User: What is the target, and where does the binder sit on it?

Model: The target is cytidine diphosphoramidate kinase from Bacillota, possibly just one domain of it. The site consists mostly of loops, with some helix and strand, and mixes charged, polar and hydrophobic residues.

User: The target sequence is: MKKGTVYFFTGLSGAGKTTIGGELYRRMKSRRNDVVLLDGDQLRRLSFHKKSGYTTEERRRGAYYNFEMCKMLADQGIDVVLCSISMYNDCRAWAREHIEDYREIYVKASRETLYRRDQKGLYTSGTKNVVGVDILCEEPEHPDVVIENDGQEPPEKIVDRLEEIFGLCGGGTA

The starting design, a 76-residue minibinder with three helices, is: SEEQLERNKAGLREIIRHIQKALENAPVPKAAAKRLKKLLKKYRKALKKNLIDEKLMERAVNAENEASQYILDAQQ

Co-folded model of the target and the binder:
């Protein structure tokens, strides 16, 4: 039996990962029933995640749980769209090693459209030394696709390109 | 439950620490800094009074994610 593909959409809050991943899911689901969406907000409502606490270690274990669920579904021939904030390098490395068809999509907001650091009157003066300060979201080092999302391109066009990259639009529905 | 409360308190302490570190070390828009400081006061009070529910924890995680973004931006 052919194993399913896991499409992991990640990025910081506000980058557009859920919108773009959700659009891909809707298109795939419109064509077949063996596709599921795993959204981070919905996953946190599950009994397992509710029983877990919110320490860094507990959240790391939750990330592993989500990737293990993706593997379980994919091994049964189900395609999975997972939308979650960038988690941890070791969790993504595990997914890449253990999920046969794993596609990592990093959705970035353009830094030029967010904030310029030279707007001094609008920012605090807390810039001392941030090198080595702990970060909960480790930026993907080896994503399969990077989407630079500055809000100018409609999500539908972004997903058109993703379907072409992944070979999903075989019926000429563009 | 009492076990779930203790786990949530541990998580909230970590979240408070992370937000505080961002406010101390990264440039933060002044409006966001005021909002985050008010949230820290709320979260510290919630710890002392054991008034911690799921909605509060979800909001705290969102505030922590925002704070992490300011650190990431400053490191680039």
């Amino acid at each position: 039996m052919k194993k399913g593909t896991v499409y992991f959409f990640t990025g910081l809050s506000g980058a557009g990962k859920t919108t773009i991943g959700g659009e891909l899911y809707r298109r795939m689901k419109s064509r077949r029933n063996d596709v599921v969406l795993l959204d981070g907000d919905q996953l946190r409502r599950l009994s397992f995640h509710k029983k877990s606490g919110y320490t860094t270690e507990e959240r790391r274990r939750g990330a592993y749980y989500n990737f293990e669920m993706c593997k379980m579904l994919a091994d049964q021939g189900i395609d999975v769209v997972l939308c979650s904030i960038s988690m941890y390098n070791d969790c993504r490395a595990w997914a890449r090693e253990h999920i046969e068809d794993y596609r990592e999509i990093y959705v970035k907001a353009s830094r030029e459209t967010l904030y310029r650091r030279d707007q001094k009157g609008l920012y605090t003066s807390g810039t001392k030394n941030v090198v080595g300060v702990d970060i909960l979201c480790e930026e993907p080092e080896h994503p399969d696709v990077v989407i630079e999302n500055d809000g100018q391109e409609p999500p539908e066009k972004i997903v058109d390109r993703l379907e072409e990259i992944f070979g999903l639009c075989g019926g000429g529905t563009a | 439950s009492e076990e779930q409360l203790e786990r949530n308190k541990a998580g909230l302490r970590e979240i408070i620490r992370h937000i505080q570190k961002a406010l101390e070390n990264a440039p933060v828009p002044k409006a966001a800094a005021k909002r985050l400081k008010k949230l820290l006061k709320k979260y510290r009070k919630a710890l002392k009074k054991n008034l911690i529910d799921e909605k509060l924890m979800e909001r705290a995680v969102n505030a922590e994610n925002e704070a992490s973004q300011y650190i990431l931006d400053a490191q680039q």

How is each variant judged?

Model: It is compared with the baseline, the best design so far. All structures and binding outcomes here are computed, not measured.

User: Is the variant with L72E and Q76K expected to keep, gain or lose binding?

Model: Likely to keep it. In helix 3, L72 rests against target L12, whereas E72 lies against target I135 and E139 and hydrogen bonds to the E139 backbone. That brings two negative charges together, which may offset the new salt bridge from the binder's terminal K76 to E139. The baseline stays.

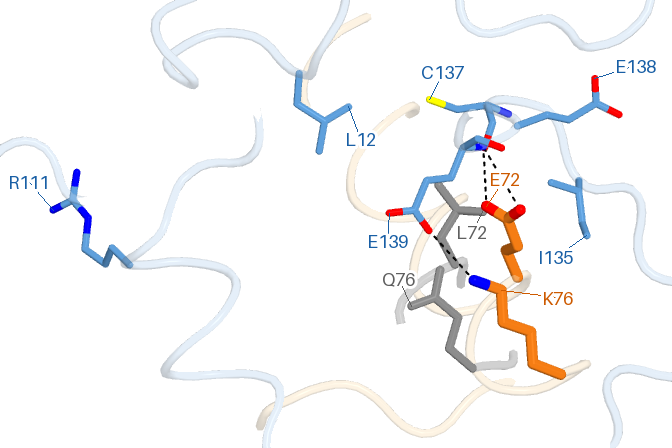
L72E and Q76K near target L12, I135 and E139, with old side chains gray, new ones orange and target residues blue. Dashes in these pictures mark polar contacts in a single prediction; the discussion ignores those that don't recur across predictions.

User: Gain, loss or no change from P29G?

Model: No change is predicted. This proline, in the loop before helix 2, sits against target Y115 and Y123, while glycine only grazes target L122 and Y123. Binder L72 picks up target E139 and binder H18 leaves target L136. The replacement is not kept.

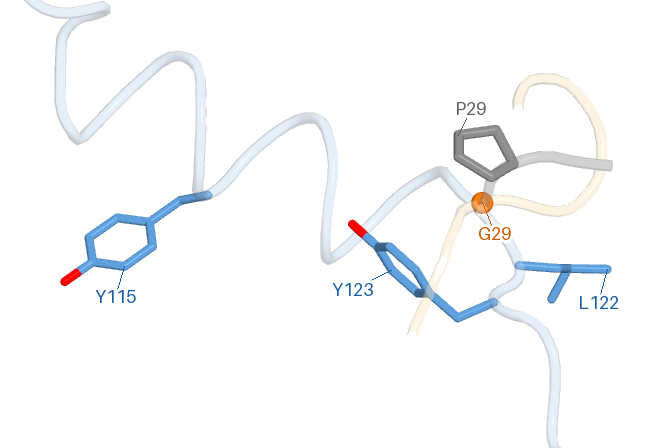
P29G beside target Y115, L122 and Y123.

User: Is the effect of I15F with A33I on affinity positive, negative or null?

Model: Negative, as modelled. Binder I15 in helix 1 just reaches target R59, and A33 in helix 2 just reaches target T124. Both replacements add bulk, but the variant has no reliable pose, so crowding is only a guess.

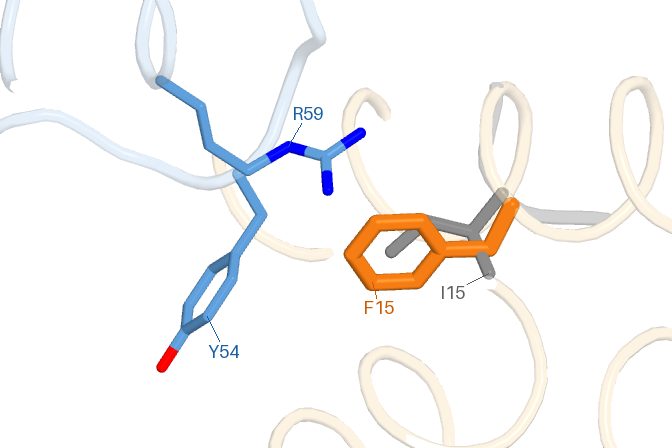
I15F near target Y54 and R59.

User: Should P27K with K30D keep, gain or lose binding?

Model: Likely to lose binding. In the baseline, loop residue P27 leans on target Y123, and K30 in helix 2 touches target L122 and Y123, with a backbone hydrogen bond to L122. The variant cannot be placed with confidence. Losing proline's rigidity or reversing the charge could each unsettle this stretch.

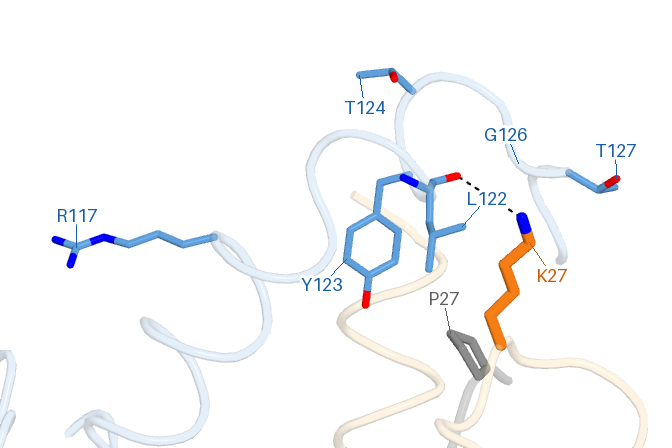
P27K near target L122, Y123 and T124.

User: Gain, loss or no change from E64R?

Model: A large predicted loss. E64 in helix 3 forms a salt bridge with target R59 and touches target L136. Arginine would put one positive charge beside another, which probably explains why no convincing pose emerges.

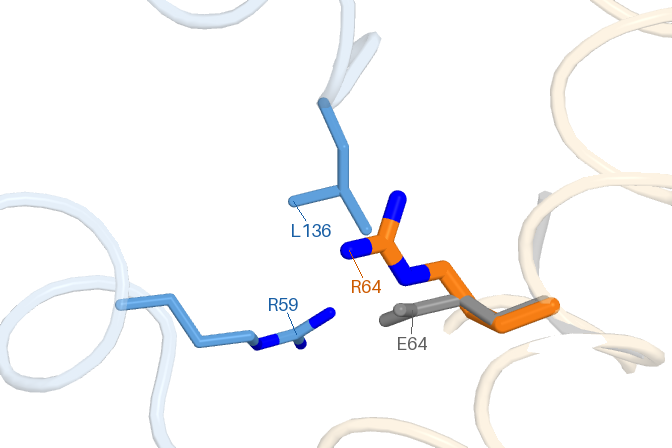
E64R laid onto the earlier design's pose, with target R59 and L136.

User: Is the effect of K21H with M57Y positive, negative or null?

Model: Negative, by prediction. Position 21 in helix 1 trades a faint contact with target D134 for one with V133, and position 57 in helix 3 meets target Y54 either way. Binder V61 loses Y54, perhaps displaced by the larger ring, and contacts with target Y115 and V130 also go. Neither replacement can be blamed alone.

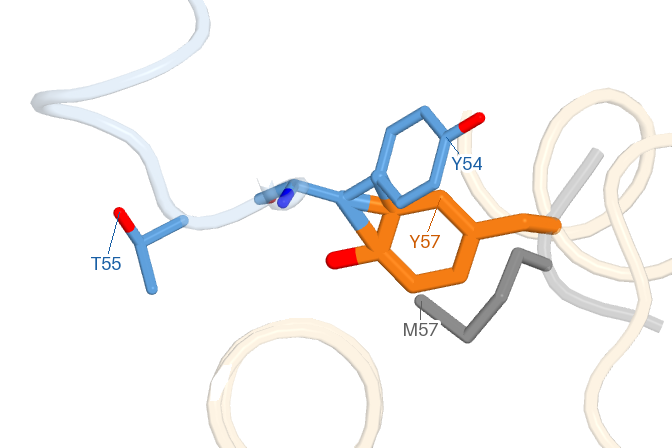
M57Y beside target Y54 and T55.

User: Is R7K expected to keep, gain or lose binding?

Model: Likely to keep it. At this helix 1 position, lysine does what arginine does, hydrogen bonding to the backbone of target K51 and lying against G53. Either long, positive side chain seems to serve, and the baseline retains arginine.

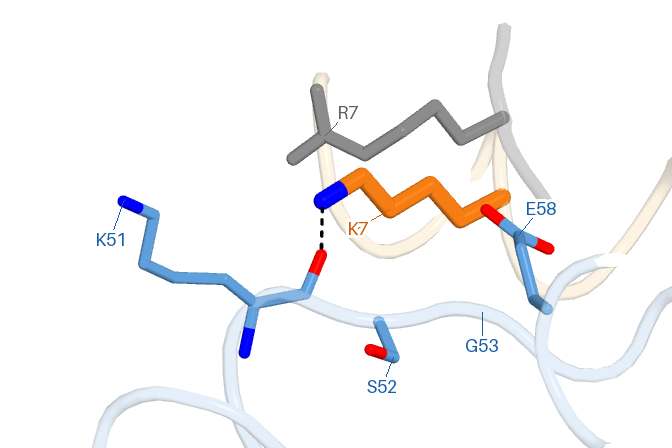
R7K near target K51, S52 and G53.

User: Gain, loss or no change from E14D with L72E?

Model: A large loss is predicted, with no dependable pose. E14 in helix 1 touches target T55 and hydrogen bonds to both the backbone and side chain of T56. Since L72E is tolerated alongside Q76K, suspicion falls on aspartate being too short, though E72 also lacks that lysine here.

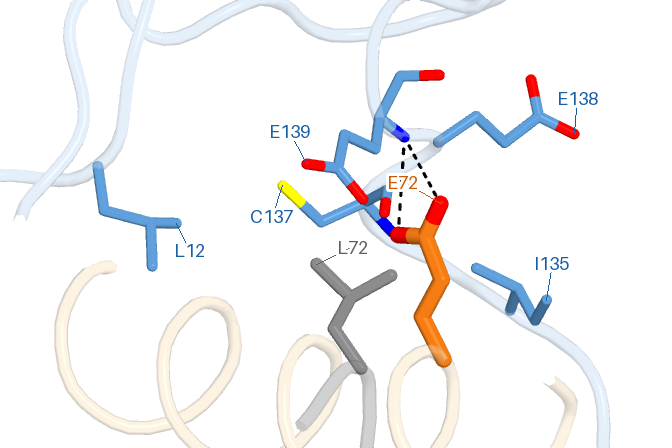
L72E near target L12, I135 and E139.

User: Is the effect of H18Q with D73N positive, negative or null?

Model: Null, as computed. Glutamine in helix 1 preserves histidine's contact with target L136. In helix 3, N73 gives up the salt bridge to target R111, but bonds to it through its own backbone and touches target L114. The exchange appears even, so the starting design remains the baseline.

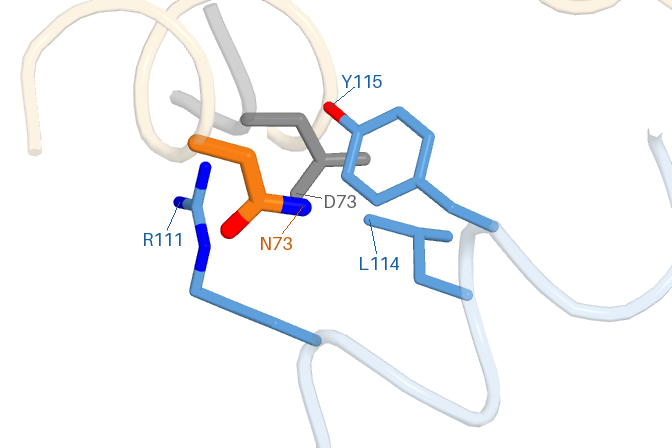
D73N beside target R111, L114 and Y115.

User: Would E14L with E54D keep, gain or lose binding?

Model: Likely to lose binding. Leucine cannot make glutamate's hydrogen bonds to target T56, while binder E54 in helix 3 only brushes target R44, K50 and Y54. That makes E14L the likelier cause, although there is no trustworthy pose to check.

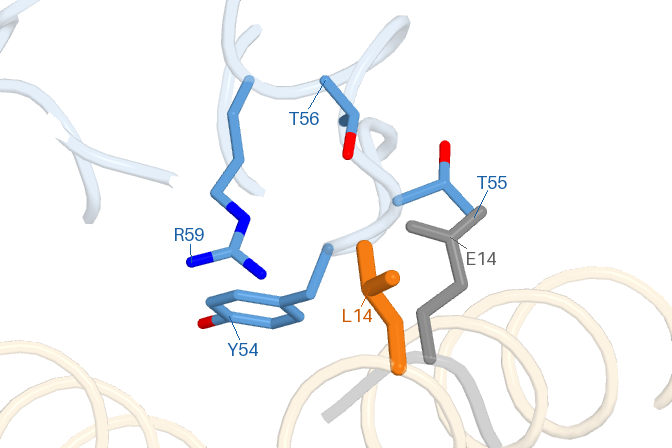
E14L near target Y54, T55 and T56.

User: Gain, loss or no change from N65H with L72I?

Model: A predicted gain. In helix 3, N65 scarcely reaches target I85, whereas histidine settles against both L12 and I85. Position 72 lets go of target L12, and binder S68 gains target C137. The ring plausibly covers this hydrophobic patch better, but the two effects are not separated. Both replacements enter the baseline.

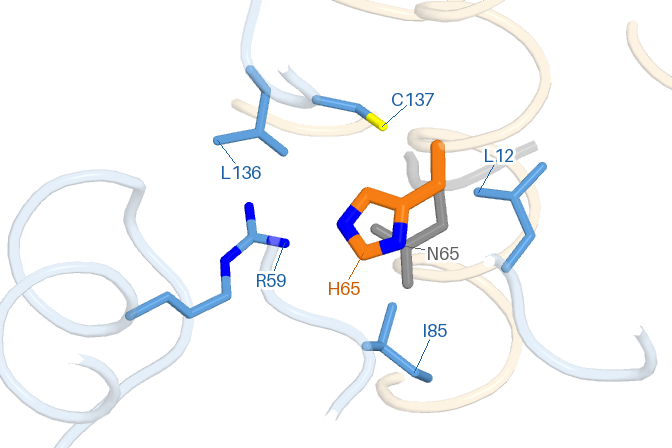
N65H beside target L12 and I85.

User: On this baseline, is the effect of P29G positive, negative or null?

Model: Negative in this prediction. Proline's contact with target Y123 disappears, along with the backbone hydrogen bonds from binder V28 to target T124 and binder K30 to target L122. Glycine may loosen the loop, but its neutral result earlier suggests the cost depends on the rest of the design.

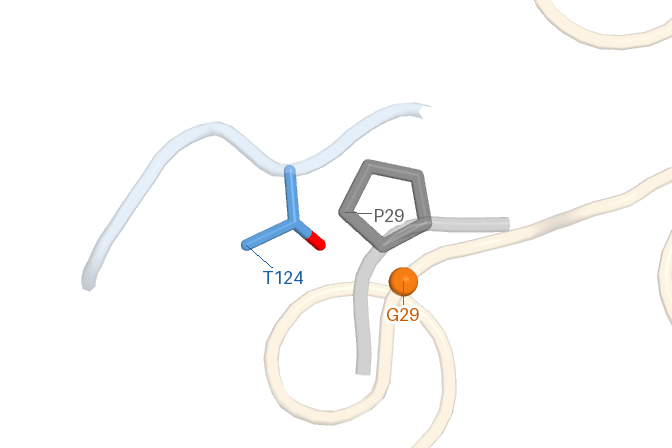
P29G near target T124, with the old binder laid onto the new pose.

User: Is P29T with V61I expected to keep, gain or lose binding?

Model: Likely to lose binding. Threonine in the loop holds on to target Y123 and adds Q119, while isoleucine in helix 3 holds on to target Y54 and adds R59. New polar links also reach target R44 and S13, so the contacts do not explain the loss.

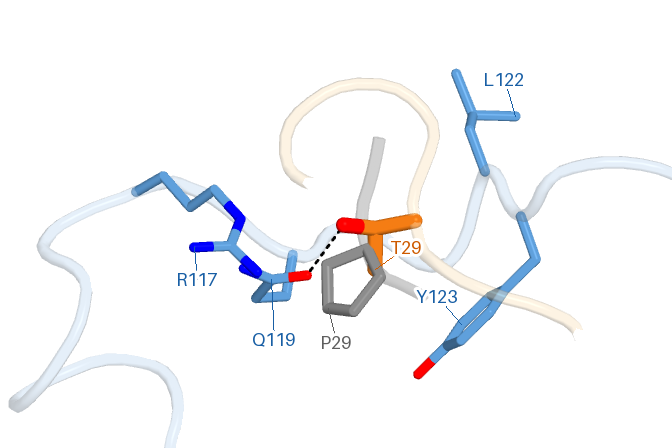
P29T near target Q119 and Y123.

User: Gain, loss or no change from H18K with Q75S?

Model: A large computed loss. H18 in helix 1 rests on target L136, and Q75 at the end of helix 3 on target V130. A charged lysine and a short serine may both cover these hydrophobic residues poorly, but the variant's placement is too uncertain to tell.

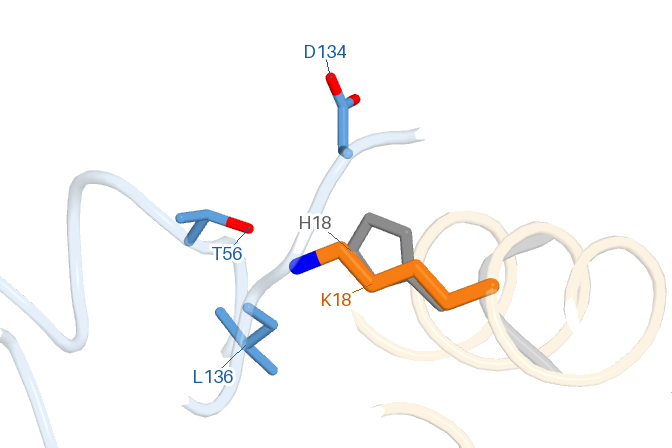
H18K laid onto the earlier design's pose, with target T56, D134 and L136.

User: Is the effect of D73V on affinity positive, negative or null?

Model: Positive, as modelled. In this baseline, D73 has no stable contact with the target. Valine nestles against target R111, L114 and Y115, and its backbone hydrogen bonds to R111. Binder Y70 also gains target L114. A small hydrophobic side chain seems to suit this patch better than an unpaired charge, and D73V joins the baseline.

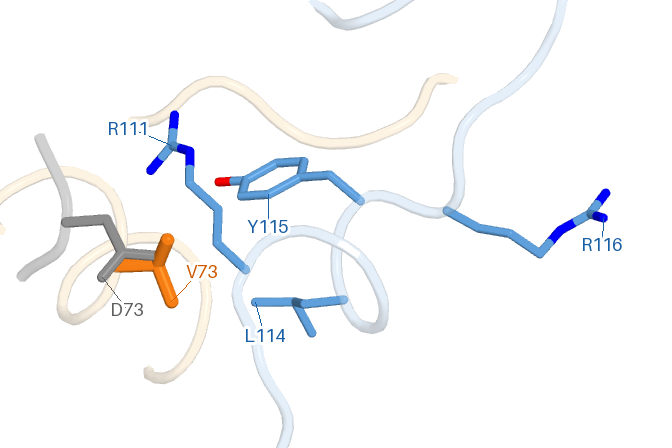
D73V beside target R111, L114 and Y115.

User: Should P29G with S68Q keep, gain or lose binding?

Model: Likely to gain binding, by a wide margin. In helix 3, S68 touches only target C137, while glutamine hydrogen bonds to the backbones of target D134, L136 and C137. Binder K21 also gains a salt bridge with target D134. G29 merely skims the tyrosines that proline sits against. As P29G alone is neutral or harmful on earlier baselines, glutamine's longer reach is the likelier cause, though it is not tested alone. Both are carried forward.

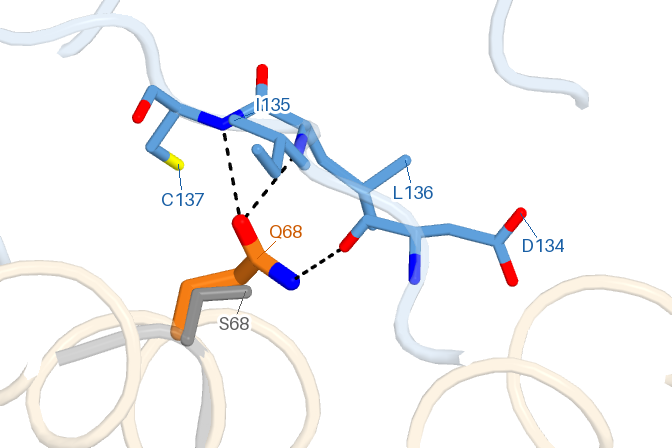
S68Q beside target D134, L136 and C137.

User: Gain, loss or no change from E14Y?

Model: A large predicted loss. Tyrosine preserves the contacts with target T55 and T56, hydrogen bonds included, and adds Y54. However, binder V28 and K30 lose their backbone bonds to target T124 and L122, and binder V61 leaves target R59. The bulky ring may shift how the whole binder sits, and the baseline keeps E14.

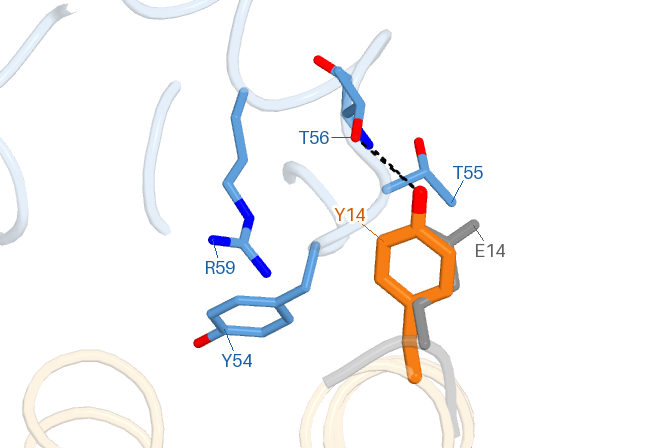
E14Y near target Y54, T55, T56 and R59.

User: Which design comes out best overall?

Model: The one carrying P29G, N65H, S68Q, L72I and D73V. It is predicted to bind far better than the start, with a confidently modelled interface. Its sequence is: SEEQLERNKAGLREIIRHIQKALENAPVGKAAAKRLKKLLKKYRKALKKNLIDEKLMERAVNAEHEAQQYIIVAQQ

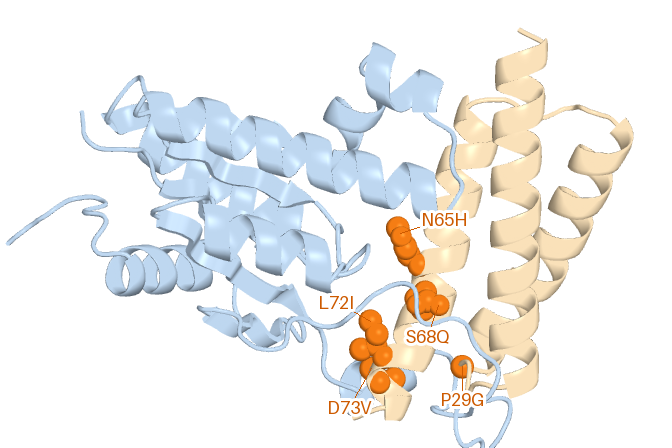
The whole final complex, target pale blue and binder pale orange, with side chains that differ from the start as orange spheres.

User: What does this target want from a binder?

Model: Along helix 3, the predictions favor an acid at binder position 64 facing target R59, and a small hydrophobic residue at 73 against target R111 and L114. They also favor histidine at 65 over target L12 and I85, and glutamine at 68 reaching the target backbone from D134 to C137, though each is seen only with a partner replacement. Binder M57 and V61 supply nonpolar cover for target Y54.

In helix 1, they favor glutamate at 14 for target T56, arginine or lysine at 7 for the target K51 backbone, and histidine or glutamine at 18 against target L136. Binder V28 and K30 contribute backbone bonds to target T124 and L122, and the value of glycine between them depends on context.

The predictions argue against a positive charge at 64 and against shortening, enlarging or removing the acid at 14. Less certainly, because they come from paired replacements, they disfavor added bulk at 15 and 33, P27K with K30D, and H18K with Q75S.